# Substitutions in an antibody Fv against an Mrr-like N-terminal domain

The binder, an antibody Fv, covered a surface of helices, short strands and loops on a bacterial target, the restriction system protein Mrr-like N-terminal domain-containing protein.

Target sequence: MSKPDQIEVENVNHPDRRHNVDATKYQAVRKTLLEILPAKSPGLTQKQVQEQIKAKLPDELFPGGAKSGWWAKTVQLDLEAKSIIVRERTTPLRWYRS

Starting Fv: VH: QVQLVQSGAEVKKPGSSVKVSCKASGGTFYNGRISWVRQAPGQGLEWMGSIILVNGVTNYAQKFQGRVTITADESTSTAYMELSSLRSEDTAVYYCARYLPEGPDHWGQGTLVTVSS VL: DIQMTQSPSSVSASVGDRVTITCRASQGIFDFLNWYQQKPGKAPKLLIYASGKLVSGVPSRFSGSGSGTDFTLTISSLQPEDFATYYCQQISFRRTFGQGTKVEIK

Modelled complex:
């Protein structure tokens, strides 16, 4: 069995860190994240992102929402490192997409 | 409208340092990214590094790791790029660029840094 | 770092020609690719982001396509103002540029 496709993700808080994740799962989470995030301020809080991602991820890739929180944060940190999404300096913090 | 205005041209000797400034006006300076890109005469664009404004986190091209420092001062809406241990190969136009989620990216006018003995 | 290889290095073309520029990444970058235009003495200008999304105000004769490692910028009918140098840039990890493609008048 060949290895599944992978993508190397970044972390905006630790720009020298990289690791590989499943590309199919990454893509599903990225699609969902970009669908839920507003195109302009005000953005969603981390809690709102976590809740909406869990509700919307395809069950065949994330059975019962398993690991959806880790995946949401993982992809979120990567997209922020790429400036595709940005955080707002609010309390609590919020994120929106470009 | 966002404008990025860079400091003026500089002539430097090998082994010295240069610090180029990039002042933003006409927009917010608390989010987005400031990137520094250089272009040697007759050559292509070379990304040097970036700073993410909201948290001050930097990322540098491997080639420049250890020689480049990028900073930002929110109170003056100014980003800085400092390049140390200059060599003649560092002669280039240095650009700052801002990528904003709300619009197209913006570039400064460029700063010529000439390194000669 | 991820290397970006553009081809051709230059192209000589006439007004009205279709021009195609390619960019290849040394590893997969999904659609995390930008295209820039730079005219002599000027700062670069972003044309396309996310491989194929056109920046507002950029003429529709510009288009981009591709994902993974292979990407294309197309100018469907070259205009006098399009004679410039074009760069791809990956933003998957660090933001490396290709070496550029000069589009010049025949």

Residues are numbered sequentially along each chain, and those labelled heavy or light belong to the binder. Initially, the heavy chain reached from target V12 and P15 to the region around target R89. The light chain covered target I7, E10, R18, K82 and the helical face from A23 to R30. Each mutant was compared with the reference, the best design up to that point. All structures and binding outcomes were computed, and none was measured.

## 1. Light F32→V/S92→D

Light F32→V/S92→D was predicted to bind far more weakly than the reference, here the starting Fv. Light F32 had rested against target Y26, R30, K82 and I84, while the backbone of light S92 hydrogen-bonded to target K82. The mutant could not be placed reliably on the target. Valine may have left the ring's space underfilled, but the two substitutions were not tested separately.

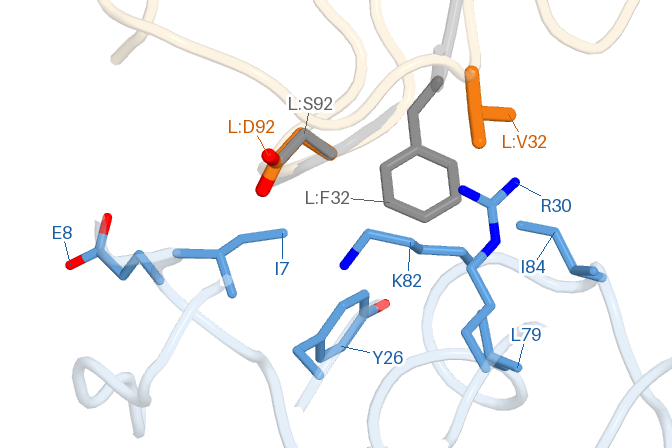
Light F32→V/S92→D laid onto the earlier design's pose, with old side chains in gray, new ones in orange and target residues, including Y26, R30, K82 and I84, in blue. Here and below, any dashes link polar atoms that lie close in one sampled model; the text goes by what most predictions agree on, which may be fewer bonds.

## 2. Light F30→R

Computationally, light F30→R bound less favorably than the reference. The phenylalanine had contacted target I7, A23, Y26 and Q27. Arginine lost A23 but kept the others and hydrogen-bonded to Q27. Elsewhere, new polar contacts formed with target E10 and V12, and heavy R33 lost its hydrogen bond to target S83. A charged side chain probably suited this largely nonpolar patch poorly.

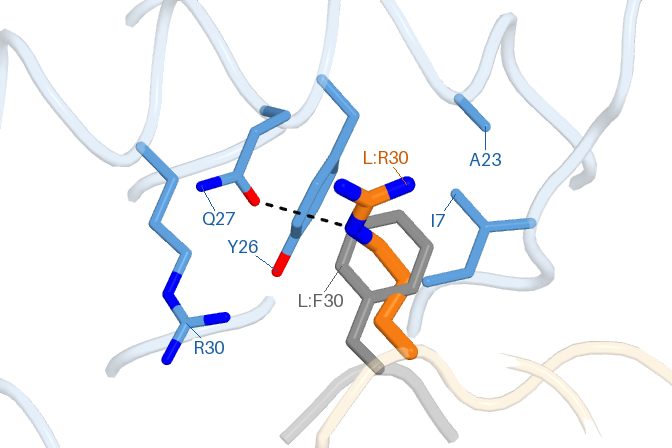
Light F30→R beside target I7, A23, Y26 and Q27.

## 3. Heavy V57→I

When heavy V57→I was made, predicted binding stayed about level with the reference. The larger side chain kept valine's contact with target P15 and also reached N13. Heavy V54 gained a backbone hydrogen bond to target R89, while light F30 lost target Y26. These shifts brought no net benefit, and valine was retained.

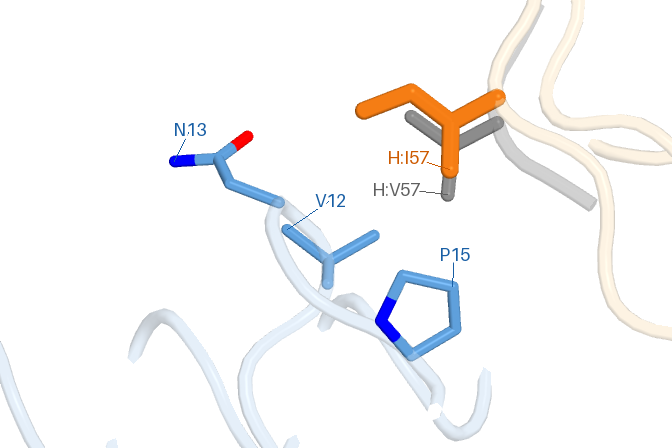
Heavy V57→I beside target V12, N13 and P15.

## 4. Heavy Y99→G/light F93→K

In the model, heavy Y99→G/light F93→K appeared to bind far less strongly than the reference. Heavy Y99 had only grazed target S83, whereas light F93 had lain against target E10 and R18. With both rings removed, no dependable binding geometry emerged, and this mutant alone could not show which loss mattered.

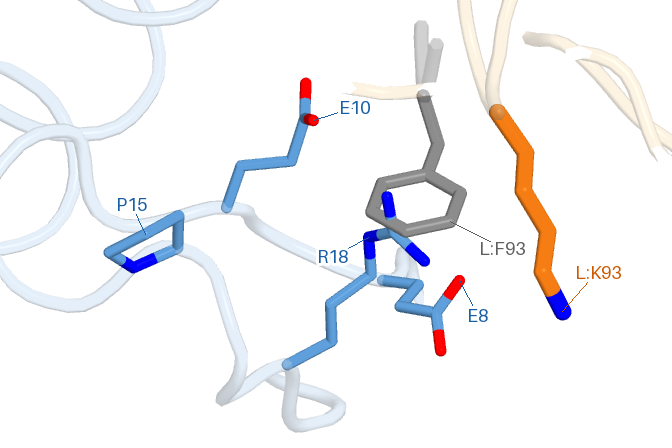
Light F93→K from the double mutant, with target E8, E10, P15 and R18.

## 5. Light F93→K

With only light F93→K in place, predicted binding was far weaker than for the reference. The complex was again uncertain, so this substitution was damaging even without the heavy-chain glycine. Lysine could in principle pair with target E10, but it would also bring a positive charge near target R18. A flat, neutral ring probably fitted better along these oppositely charged side chains.

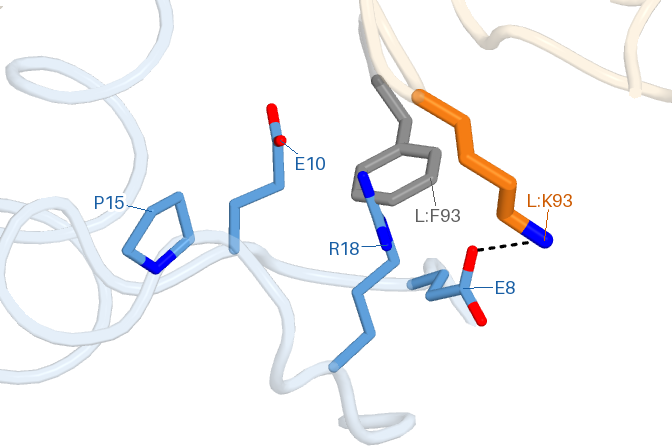
Light F93→K alone, with target E8, E10, P15 and R18.

## 6. Heavy V57→T/light F93→S

For heavy V57→T/light F93→S, the computed verdict was impaired binding. Threonine preserved the contact with target P15, and serine exchanged the ring's packing for hydrogen bonds to target E8 and R18. Light R94 came close to the like-charged target R18, and heavy R33 lost its bond to target S83. The new hydrogen bonds may not have repaid the lost aromatic surface, although threonine could also have contributed.

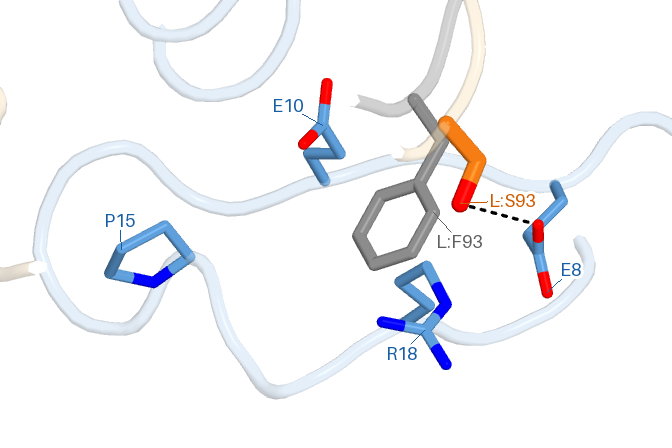
Light F93→S among target E8, E10, P15 and R18.

## 7. Heavy N59→R

Against the reference, heavy N59→R was predicted to bind far more weakly. Asparagine had sat against target P15, and the mutant gave no trustworthy arrangement from which to read new contacts. Arginine may have been too long, or its charge unwelcome, beside this target loop.

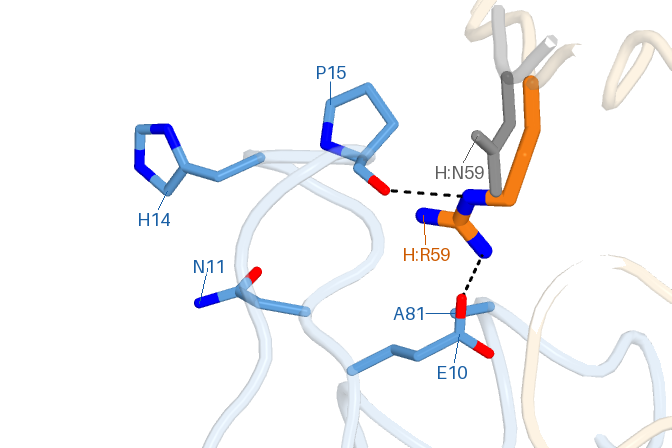
Heavy N59→R near target E10, N11, H14 and P15.

## 8. Heavy V54→Q/light F30→W

The Fv carrying heavy V54→Q/light F30→W bound much less favorably than the reference in the computation. Heavy V54 had contacted target R87 and R89, and light F30 the patch of target I7, A23, Y26 and Q27. The mutant's placement was unresolved. Both new side chains were larger and might have crowded the interface, but neither could be blamed individually.

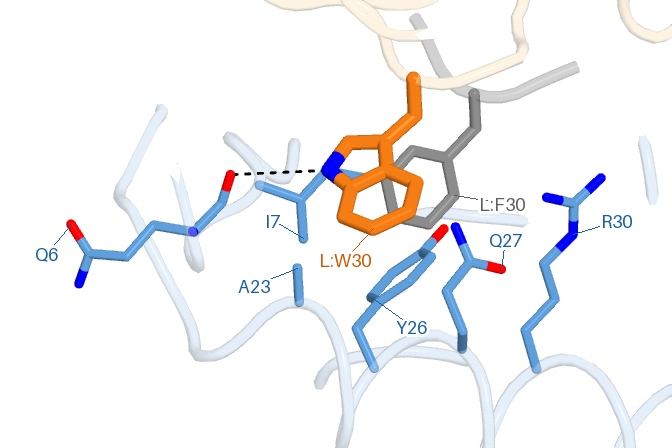
Light F30→W near target I7, A23, Y26 and Q27.

## 9. Light S51→A

On making light S51→A, modelled binding remained about the same. Neither serine nor alanine at this CDR-L2 position made a consistent contact with the target, so the hydroxyl probably contributed little. The starting Fv remained the reference.

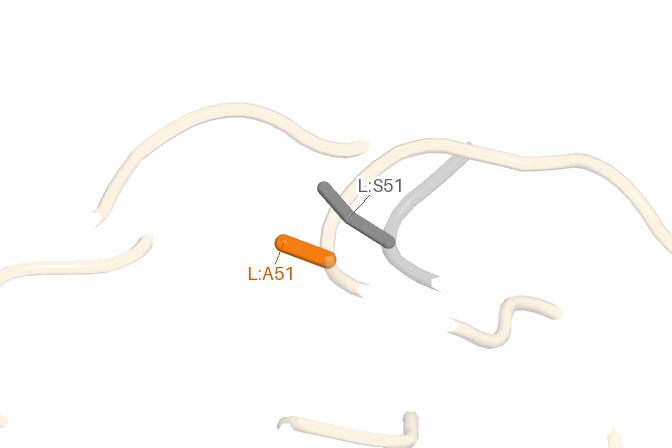
Light S51→A, with no target residue near enough to draw.

## 10. Heavy T58→P

Heavy T58→P appeared in the prediction to bind more strongly than the reference, and it was carried forward. Both threonine and proline merely brushed target P15, and the changes lay elsewhere. Heavy R33 gained a salt bridge with target E10, heavy I52 reached target P15, and heavy N55 hydrogen-bonded to the backbone of target V12. Heavy R33 lost its bond to target S83, and heavy P101 its packing against target S98. Because proline restricts the backbone, it may have held CDR-H2 in a shape better matched to the target loop.

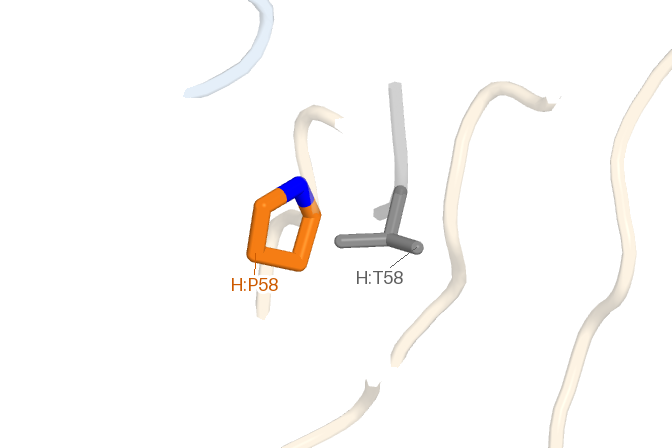
Heavy T58→P, with no target residue within drawing distance.

## 11. Heavy P101→E/light S92→A

With heavy P101→E/light S92→A in place, computed binding was weaker than for the new reference. Proline had contacted target V86 and made a backbone hydrogen bond to target S98; glutamate instead lay against target I84 and S98. Alanine kept the backbone bond to target K82 but, lacking a hydroxyl, lost serine's bond to the backbone of target E8. Light F93 also lost target R17. Either substitution could have caused the decline.

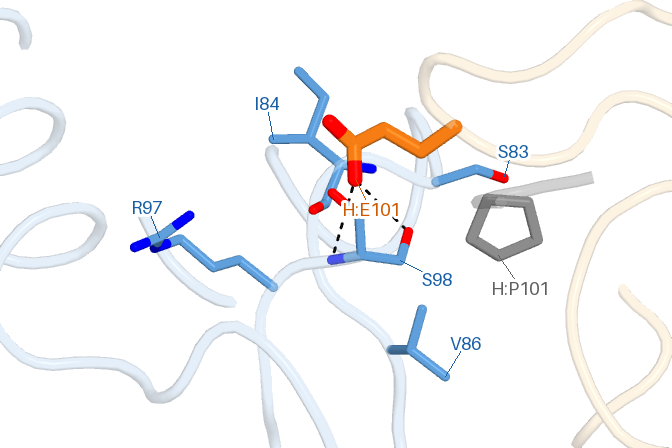
Heavy P101→E beside target I84, V86 and S98.

## 12. Heavy N55→K

Introducing heavy N55→K brought a large predicted impairment of binding. Asparagine had hydrogen-bonded to the backbone of target V12, whereas lysine simply leaned on target V12 and N13. The salt bridge from heavy R33 to target E10 and the contact of light F93 with target R17 also disappeared. New contacts with target L79 and S98 did not compensate, suggesting that the short amide had helped align the interface.

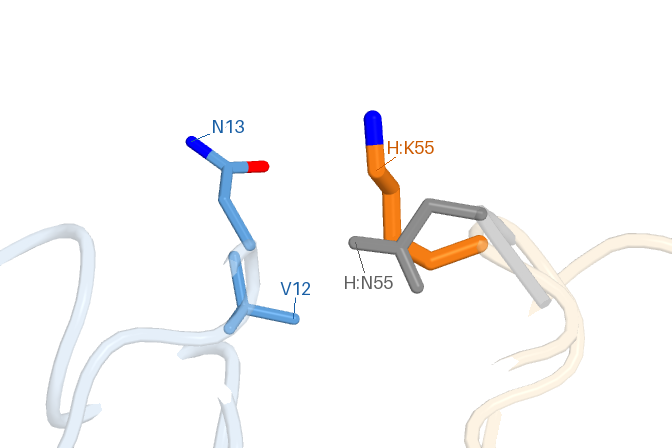
Heavy N55→K beside target V12 and N13.

## 13. Heavy V57→L/Y99→W

Heavy V57→L/Y99→W was predicted to bind more tightly than the reference, and both substitutions were kept alongside heavy P58. Leucine added target N13 to the existing P15 contact. Tryptophan skimmed target K82 as well as S83, which tyrosine had grazed, and light D1 gained a salt bridge with target R18. Isoleucine at heavy 57 had earlier reached N13 without benefit, so that contact alone was an unconvincing explanation, and the gain could be assigned only to the pair.

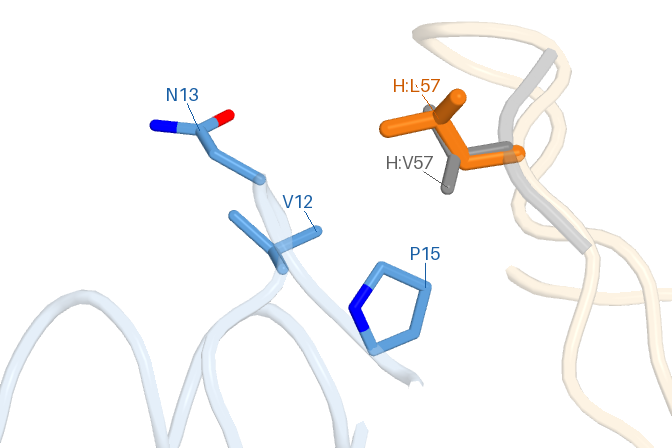
Heavy V57→L beside target V12, N13 and P15.

## 14. Light F30→I

Computationally, light F30→I bound more favorably than the reference, and this mutant replaced it. Isoleucine met the same target residues as phenylalanine: I7, A23, Y26 and Q27. Across the interface, heavy Y30 gained packing against target R87 and hydrogen bonds to the backbone of target R87 and R89. The smaller hydrophobic side chain may have let the whole Fv settle more closely while still covering the patch.

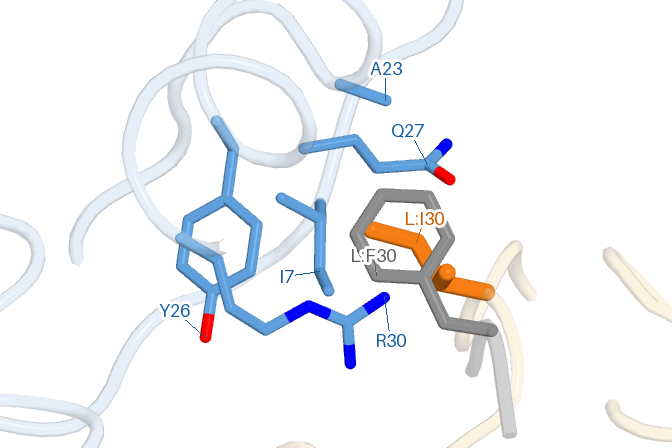
Light F30→I against target I7, A23, Y26 and Q27.

## 15. Heavy P58→I/light F32→I

When heavy P58→I/light F32→I was made, predicted binding fell far below that of the reference. Heavy P58 had made only glancing contact with target P15, while light F32 had nestled among target I7, Y26, R30 and K82. No reliable complex was obtained. Loss of the proline's backbone restraint, of the ring's broad surface, or of both could account for the result.

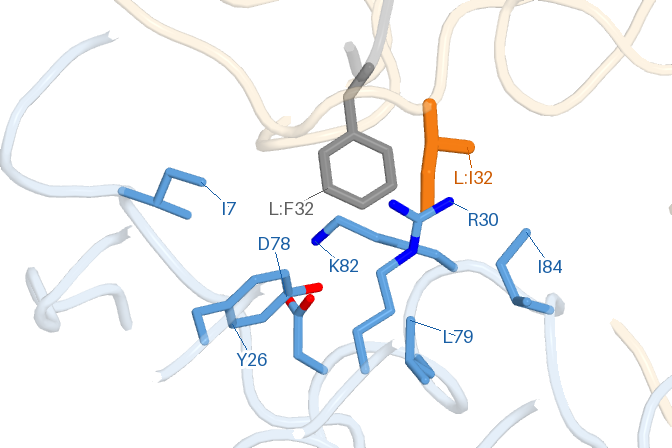
Light F32→I near target I7, Y26, R30 and K82.

## 16. Light S92→T/F93→W

Light S92→T/F93→W seemed, in the model, to bind about as strongly as the reference and was not adopted. Threonine kept the backbone bond to target K82 and traded the bond to target E8 for contact with target I7. Tryptophan retained target E8, E10, R17 and R18, exchanging V9 for D16. Heavy N59 gained a hydrogen bond to the backbone of target P15, but light R95 approached the like-charged target K82, and other binder residues lost interactions with target I7, A23 and R89. Gains and losses apparently balanced.

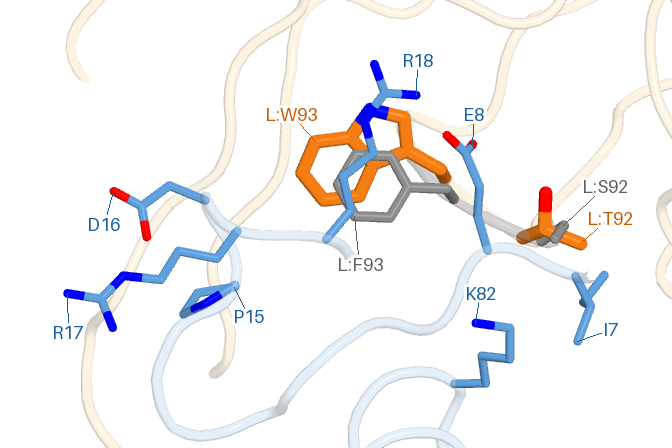
Light S92→T/F93→W among target I7, E8, D16, R17, R18 and K82.

## The final design and the target's preferences

The best design was mutant 14, carrying heavy V57→L/T58→P/Y99→W and light F30→I. Its interface was modelled with confidence, and it was predicted to bind far better than the starting Fv.

Final Fv: VH: QVQLVQSGAEVKKPGSSVKVSCKASGGTFYNGRISWVRQAPGQGLEWMGSIILVNGLPNYAQKFQGRVTITADESTSTAYMELSSLRSEDTAVYYCARWLPEGPDHWGQGTLVTVSS VL: DIQMTQSPSSVSASVGDRVTITCRASQGIIDFLNWYQQKPGKAPKLLIYASGKLVSGVPSRFSGSGSGTDFTLTISSLQPEDFATYYCQQISFRRTFGQGTKVEIK

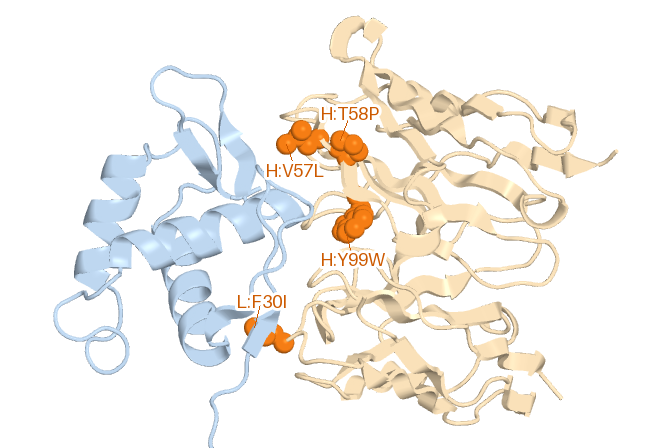
The whole final complex, with the target in pale blue, the binder in pale orange and side chains that differ from the start as orange spheres.

On the light chain, the predictions favored a compact hydrophobic residue at position 30 against target I7, A23, Y26 and Q27, with isoleucine ahead of phenylalanine and arginine behind it. They favored an aromatic ring at light 93, across target E10 and R18. Phenylalanine also appeared preferable at light 32, beside target Y26, R30 and K82, although its replacements were tested only in pairs. Salt bridges from light D31 to target R30, light R94 to target D16 and light R95 to target E10 accompanied this packing.

On the heavy chain, the favored design met the target loop from V12 to P15 with nonpolar residues at 52 and 57, short amides at 55 and 59, and proline at 58. Leucine at heavy 57 was supported only together with tryptophan at heavy 99. Heavy R33 paired with target E10, and heavy Y30 and E74 held the region around target R89, though these positions were never varied.

Although this surface carried many charges, every mutant that introduced a charged side chain was predicted to bind worse, including single substitutions at light 30, light 93, heavy 55 and heavy 59. The predictions thus favored keeping the rings at light 32 and 93, preserving the hydrogen bond from heavy N55, and avoiding lysine or arginine where a neutral side chain already fitted.